Substitutions in a nanobody directed at a bacterial Hpt domain

The target was a bacterial protein containing an Hpt (histidine phosphotransfer) domain, and the sequence used may be only one domain of it. The site was a helical surface with hydrophobic side chains bordered by mostly acidic ones. All structures and effects on binding described here were computed, and none was measured.

Target sequence: MSSTPIDVQAGIARIGDAEIWKEIVHDYIEVVEGLICEIGSSIRNQDALKLRQDAHAIKGSSLELQAGGMADLAAELEMMGRESRLDGSQEKYGQIQEEFRSLINFLSTTEGISVSG

Starting nanobody (VHH): QVQLVESGGGSVQAGGSLRLSCAASGYTDLIRVMGWFRQAPGKEREGVAALRTKSGTTYYADSVKGRFTVSLDNAKNTVYLQMNSLKPEDTALYYCAAHLFLTPGDLEPERYGYWGQGTQVTVSA

In silico complex, binder last:
């Protein structure tokens, strides 16, 4: 069904302008990269509250951009933080890192959006 | 984890000026939008002014254009709202807000993830 990391056409339609969408997506990549790093740190430190909050931020922005894979993985990390149950969080962290790389690669090859990684 | 601390509220007569401050801490290098919102008794919370932290682009509600100025001191991670030519209808509880991502609705309160406690501004006729 949805095999792409981000639904570009749905995201552009939601925002109403392709150039604005591109600016927002470029910014999303920068911020999410930082938040993913913070999530790694919170898992190592067993900081469930920080994990929940950072994952929530990724989930919300991912939904806005129709990045369903990112949103789903962030929702799982958010739940782990909310319930203070961090068993399995390292594996989920690896999955969201992989999804993020997939999203960046998809954008680079499909929309010509280049990011430093 | 962004925390926002507002200050500078108070009472002033119509025509006067006030300057609000909002100091941000936590993830300050990731904040992409900061905004000022207000809520008068019996009314919905509304956007007043917003600033995109990387570009410096500003947005203002029509009711405050030409009278209010939003600015940012990056070194102090502090956003300011300079309010000039104040009117009684500017009386409200003023909130600082921040978001980690750019949005197309910079003056829409539902777009912001972090909020301050609010500071009261009262303008007497």
């Amino acid at each position: 069904m949805s095999s792409t990391p981000i639904d570009v056409q749905a995201g552009i339609a939601r925002i109403g302008d392709a150039e604005i969408w591109k600016e927002i997506v470029h910014d999303y990549i920068e911020v999410v990269e930082g938040l993913i790093c913070e999530i790694g740190s919170s898992i190592r430190n067993q900081d469930a509250l920080k994990l929940r909050q950072d994952a929530h931020a990724i989930k919300g922005s991912s939904l806005e951009l129709q990045a369903g894979g990112m949103a789903d993985l962030a929702a799982e990390l958010e739940m782990m933080g909310r319930e203070s149950r961090l068993d399995g969080s390292q594996e989920k962290y690896g999955q969201i890192q992989e999804e993020f790389r997939s999203l960046i690669n998809f954008l680079s090859t499909t929309e010509g959006i280049s990011v430093s990684g | 984890q962004v925390q926002l601390v507002e200050s500078g509220g108070g009472s002033v007569q119509a025509g006067g000026s006030l300057r609000l401050s909002c100091a941000a801490s936590g993830y300050t290098d990731l904040i992409r939008v900061m905004g000022w919102f207000r809520q008068a008794p019996g009314k919905e919370r509304e956007g007043v002014a917003a600033l995109r932290t990387k570009s410096g682009t500003t947005y203002y509600a029509d009711s405050v254009k030409g009278r209010f100025t939003v600015s940012l001191d990056n070194a102090k991670n502090t956003v300011y709202l300079q309010m000039n030519s104040l009117k009684p209808e500017d009386t409200a509880l003023y909130y600082c807000a921040a978001h980690l991502f750019l949005t197309p609705g910079d003056l829409e309160p539902e777009r912001y993830g972090y909020w301050g406690q609010g500071t009261q501004v009262t303008v007497s006729a």

Numbering is sequential along each chain and follows no antibody scheme. Substitutions always refer to the nanobody, and target residues are marked as such. Each candidate was made from, and compared with, the baseline, meaning the best design up to that point.

1. R32N/F101L/P104R. In CDR1, R32 formed salt bridges with target D27 and E30 and lay against V31. In CDR3, F101 sat among target Y28, V31, V32, L35, A57 and S61, while P104 touched target I15. The candidate was predicted to bind far more weakly and could not be placed reliably. Losing a positive charge and shrinking the central aromatic residue were both plausible causes.

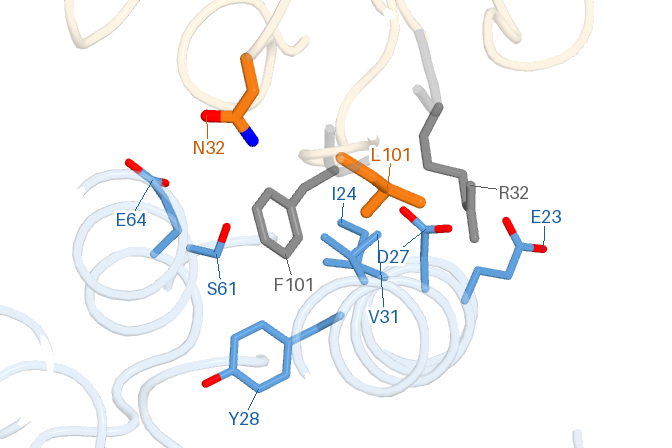
F101L and R32N near target D27, Y28 and V31, with old side chains in gray, new ones in orange and target residues in blue. In every panel, a dashed line is a polar contact in that particular model; some don't hold up in repeat predictions, and the text doesn't count them.

2. Y27F/L100V. Y27 of CDR1 lay against target L35, E38, K50 and D54 and hydrogen-bonded to the last two, and L100 of CDR3 touched target L35. This pair scored far below the baseline, with no dependable binding geometry. Phenylalanine lacks the tyrosine hydroxyl, so lost hydrogen bonding may have contributed, as may the shorter, branched valine.

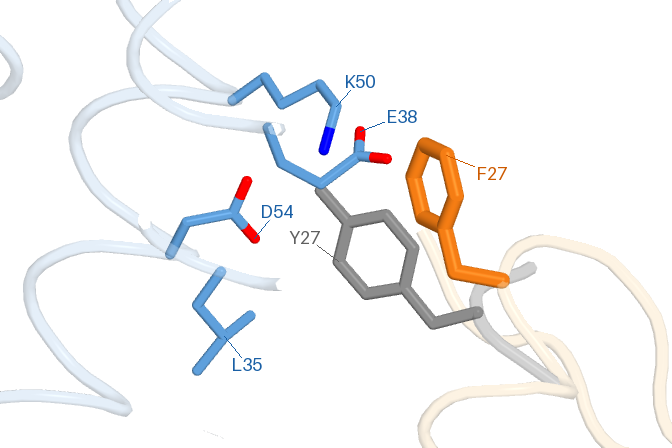
Y27F beside target L35, E38, K50 and D54.

3. L30Y/K54R/G113D. L30 of CDR1 touched target L35, K54 of CDR2 paired with target E30, and G113 of CDR3 made no persistent contact. Together the substitutions were expected to enhance affinity, and all three entered the baseline. Y30 rested on target V31 and G34, R54 kept the salt bridge, and D113 stayed free of the target. Elsewhere, Y27 lost its packing with target K50, and R111 approached the like-charged target R14. The broad ring of Y30 may have suited the exposed helix surface at a glycine, although its effect was not isolated.

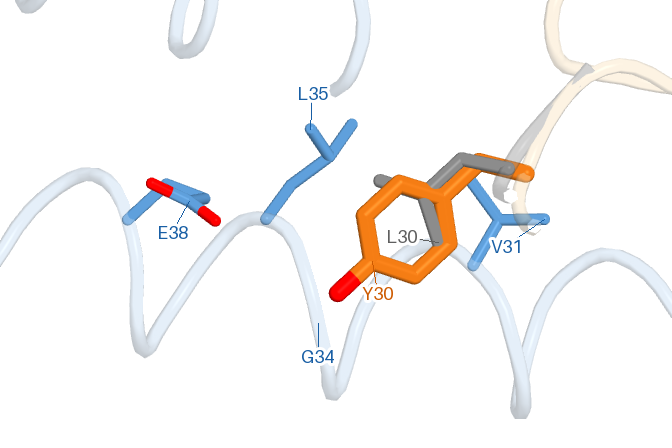
L30Y with target V31, G34, L35 and E38.

4. Y27W/Y30L/L100P. Y27 hydrogen-bonded to target K50 and D54, Y30 covered target V31 and G34, and L100 now only grazed target V31. A much weaker binder was expected, and its placement was uncertain. Tryptophan is bulkier than tyrosine and has no hydroxyl, leucine undid the recent change at position 30, and proline could have distorted CDR3.

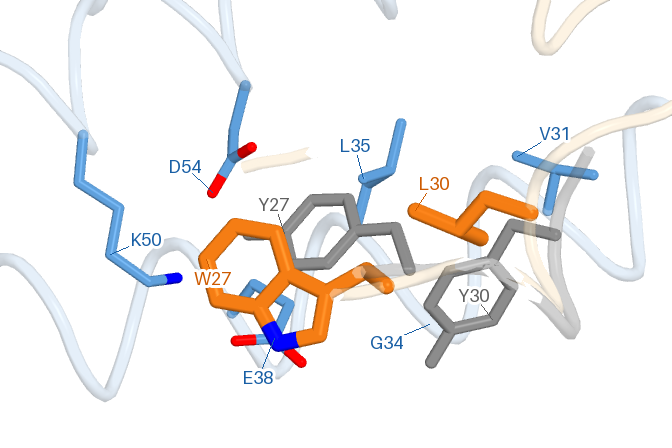
Y27W and Y30L, overlaid on the baseline pose, near target V31, G34, K50 and D54.

5. R54N/F101Y. R54 paired with target E30, and F101 occupied the largely hydrophobic patch around target Y28, V31 and L35. The substitutions were expected to reduce affinity sharply, and no reliable complex emerged. Asparagine cannot form a salt bridge, and the added hydroxyl at position 101 may have been hard to accommodate.

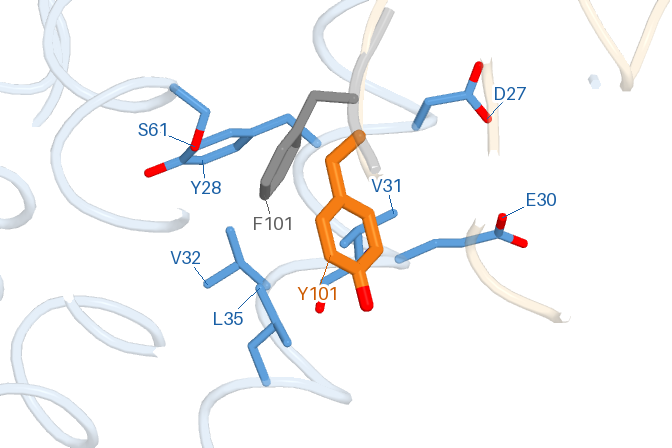
F101Y, overlaid on the baseline pose, among target Y28, V31, V32, L35 and S61.

6. Y27G/Y30E. These CDR1 tyrosines contacted target L35, E38, K50 and D54 (Y27) and target V31 and G34 (Y30). The candidate scored far below the baseline and had no well-defined pose. Both rings were gone, and the new glutamate may also have been repelled by the acidic surface.

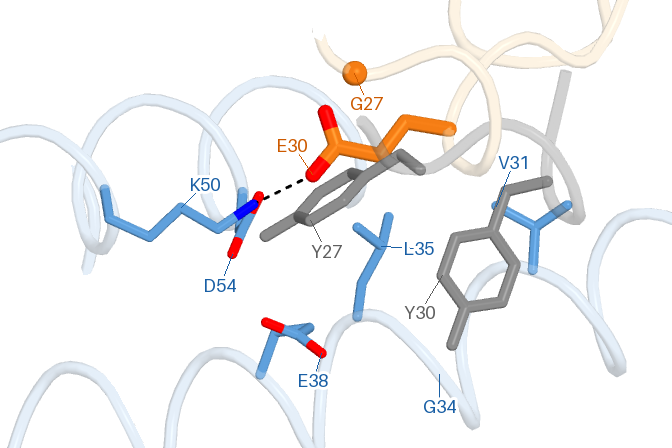
Y27G and Y30E near target V31, G34, E38, K50 and D54.

7. Y27Q/R54Y/L102I. Y27 bonded to target K50 and D54, R54 paired with target E30, and L102 of CDR3 lay along target E23, I24 and D27. Much weaker binding was predicted, and the nanobody shifted on the target. Q27 only brushed target Q53, while Y54 hydrogen-bonded to target D27 and touched V31. I102 met target D27, Y28 and V31, with a backbone hydrogen bond to S61. Y30 moved from target G34 to Q53 and D54, and F101 reached target H56, but packing of Q1 with target Q53 and of R32 with target D27 was lost. The new contacts apparently did not make up for the original anchors.

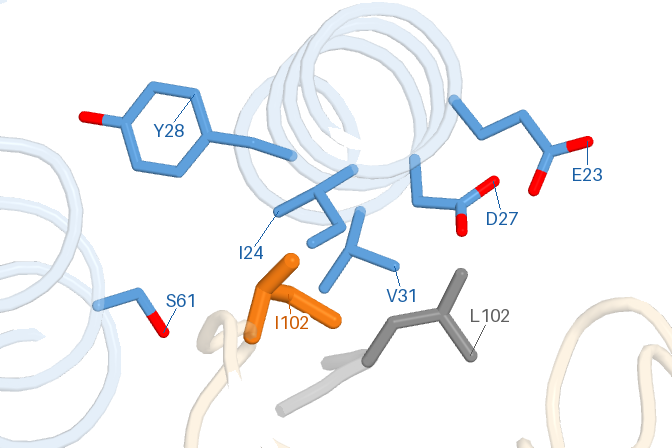
L102I with target E23, I24, D27, Y28, V31 and S61.

8. L100V/D113E. L100 had marginal contact with target V31, and D113 had no lasting partner. The candidate was expected to be a far weaker binder, with no trustworthy pose. Direct contacts did not explain this. Since every candidate altered at position 100 fared badly, the leucine may have supported the shape of CDR3.

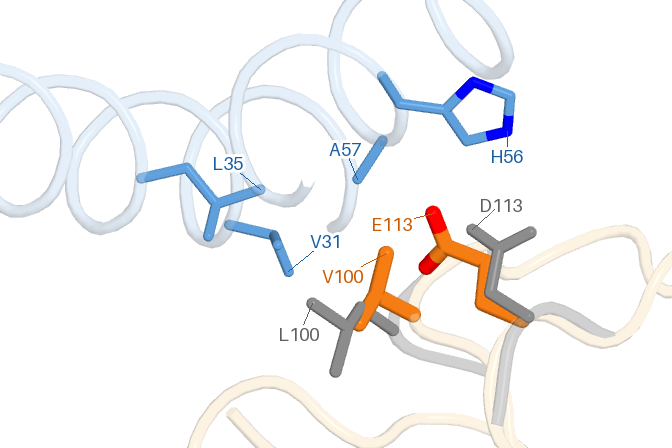
L100V and D113E, overlaid on the baseline pose, with target V31, L35, H56 and A57.

9. P104S/R111D. P104 now rested on target I24, while R111 of CDR3 formed a salt bridge with target E64 and lay near R14. A large reduction in affinity was expected, and the binding mode was unresolved. Serine probably loosened the loop and gave up hydrophobic contact, and aspartate could have been repelled by target E64.

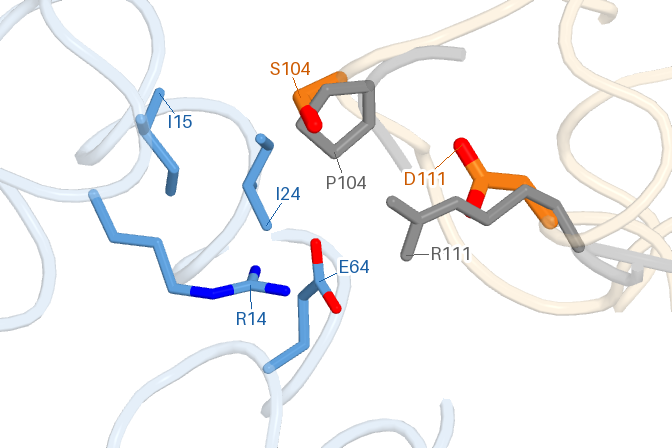
P104S and R111D with target R14, I15, I24 and E64.

10. R52K/D106L. R52 of CDR2 had paired with target E23 at the start but now scarcely reached it, and D106 of CDR3 had no stable contact. The candidate was predicted to bind more tightly and became the baseline. K52 restored the salt bridge, while L106 remained off the target. Q1 and Y30 gained hydrogen bonds to the backbone of target Q53 and G34, respectively, and R111 no longer crowded target R14. The recovered ion pair and the removal of a negative charge could both have helped against this acidic site.

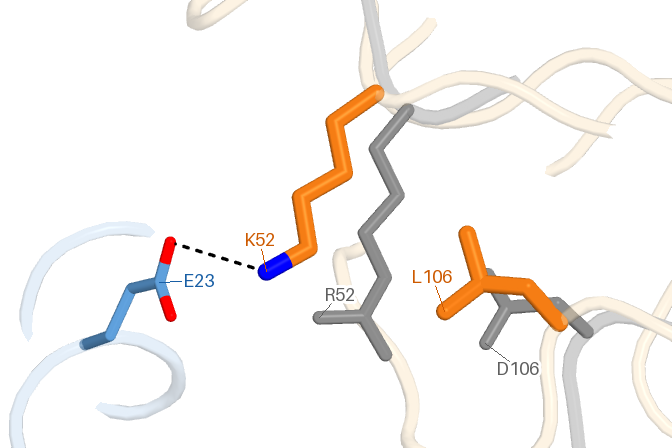
R52K and D106L, shown with target E23.

11. R54G/L102I. R54 paired with target E30, and L102 touched target E23 and D27, with a backbone hydrogen bond to D27. This candidate scored far below the baseline. I102 retained those contacts and added target I24, whereas G54 had no persistent partner. The missing salt bridge was the likelier cause, although a cost from isoleucine could not be excluded.

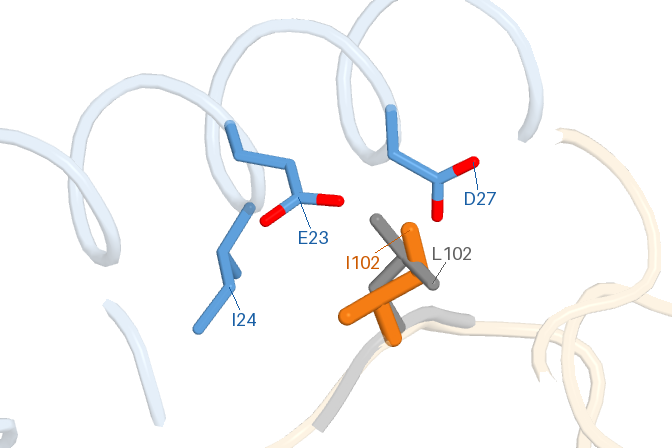
L102I against target E23, I24 and D27.

12. Y27L/R54Y/F101M. Y27 bonded to target K50 and D54, R54 paired with target E30, and F101 filled the patch around target V31. Binding was predicted to be far weaker, and no orientation could be assigned with confidence. Hydrophobic character alone seemed insufficient to replace a hydroxyl, a charge and a rigid ring.

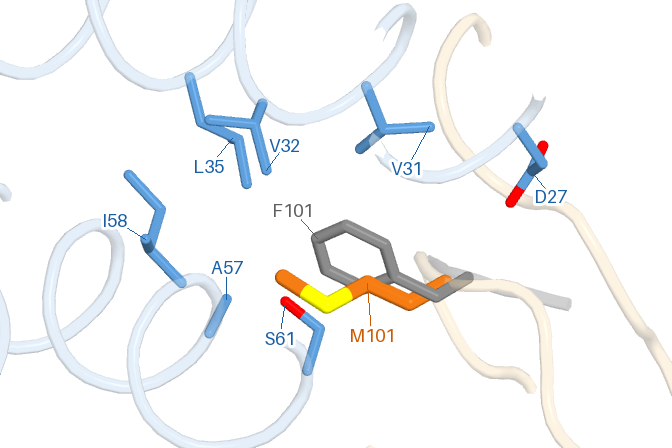
F101M, overlaid on the baseline pose, among target V31, V32, L35, A57 and S61.

13. L102V/E110G. L102 lay against target E23 and D27, while E110 of CDR3 made no regular contact. The pair was expected to reduce affinity greatly. V102 only skimmed target I24 and D27 and lacked the backbone hydrogen bond, and G110 found no partner. F101 also lost target L35, and Q1 lost its bond to the backbone of target Q53. Valine was probably too short to seat the loop, and glycine may have added flexibility.

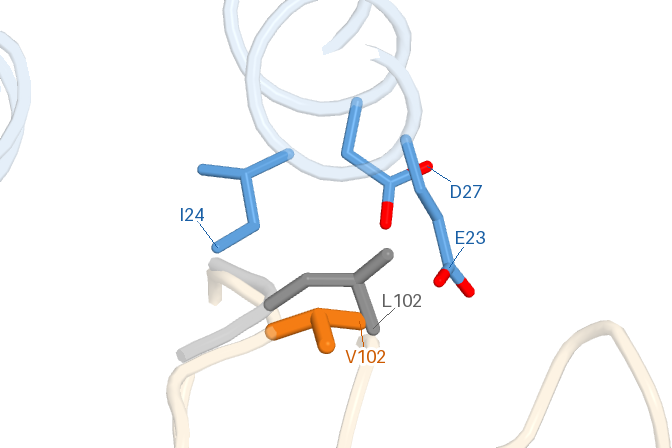
L102V near target E23, I24 and D27.

14. F101W/L102Y. F101 sat between target Y28, L35 and A57, with L102 alongside on target E23 and D27. The result was expected to be a much weaker binder, and modelling gave no credible placement. Enlarging both adjacent side chains may have overfilled the available space.

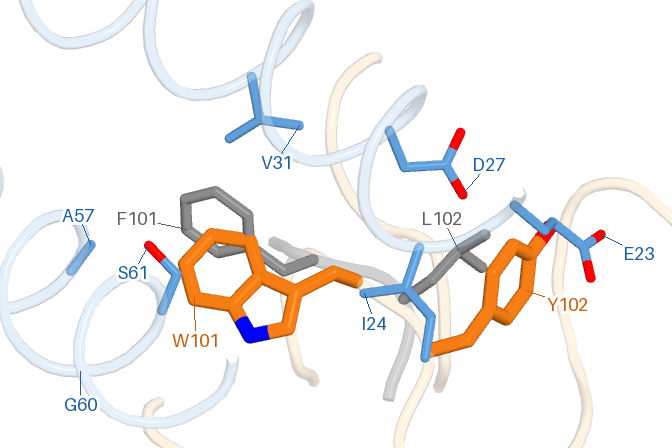
F101W and L102Y with target E23, I24, D27, V31, A57 and S61.

15. D29N/T103I. D29 of CDR1 had no sustained contact, and T103 of CDR3 lightly touched target I24. The candidate scored above the baseline, and both substitutions were kept. N29 remained off the target and I103 still only grazed target I24, so contacts at these positions did not explain the gain. Removing another negative charge may have eased repulsion from the site.

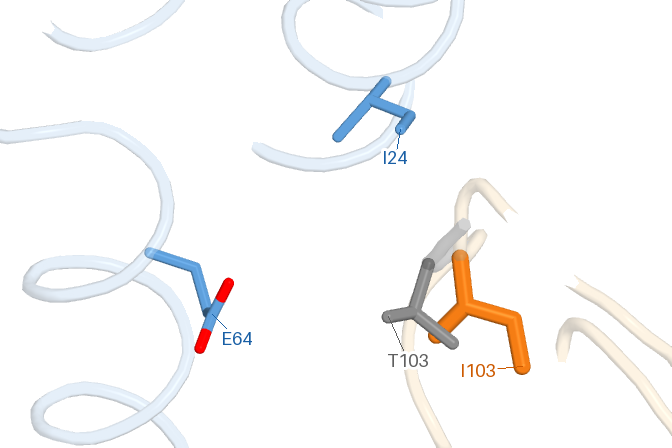
T103I with target I24 and E64.

Candidate 15 was the best design overall, carrying D29N/L30Y/R52K/K54R/T103I/D106L/G113D. It was predicted to bind far more tightly than the starting nanobody, and its interface was modelled with confidence.

Final sequence: QVQLVESGGGSVQAGGSLRLSCAASGYTNYIRVMGWFRQAPGKEREGVAALKTRSGTTYYADSVKGRFTVSLDNAKNTVYLQMNSLKPEDTALYYCAAHLFLIPGLLEPERYDYWGQGTQVTVSA

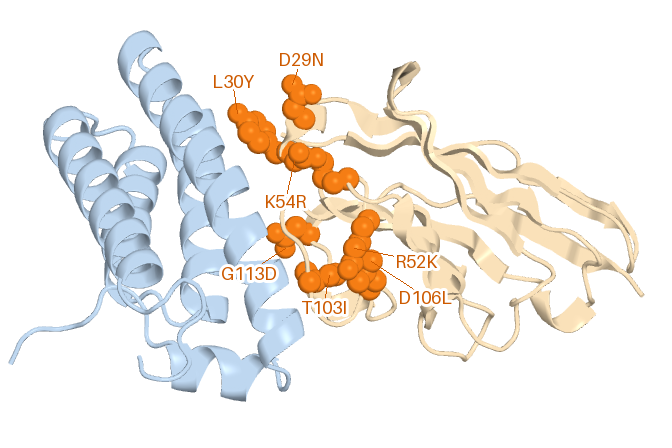
The final complex, with the target in pale blue, the nanobody in pale orange and side chains that differ from the start as orange spheres.

The predictions favored a hydrophobic CDR3 center, with F101 among target Y28, V31, V32, L35, A57 and S61. Beside it, L102 lay on target E23 and D27 and bonded to the latter through its backbone, and P104 rested on target I24. In CDR1 they favored tyrosines, which both pack and hydrogen-bond: Y27 bonded to target K50 and D54, and Y30 to target E38 and the G34 backbone. Framework Q1 added a hydrogen bond to target Q53. The acidic border favored positive side chains, with R32 facing target D27 and E30, K52 facing target E23, and R54 facing target E30.

Because substitutions were always combined, preferences at single positions remained inferences. The predictions argued against replacing Y27, L100, F101, L102 or P104, even conservatively where that was tried, and against removing the positive charge at positions 32, 54 or 111. Predicted gains came from candidates that kept these features while adjusting the rim, using a ring at position 30, exchanges between lysine and arginine, and neutral replacements for D29 and D106.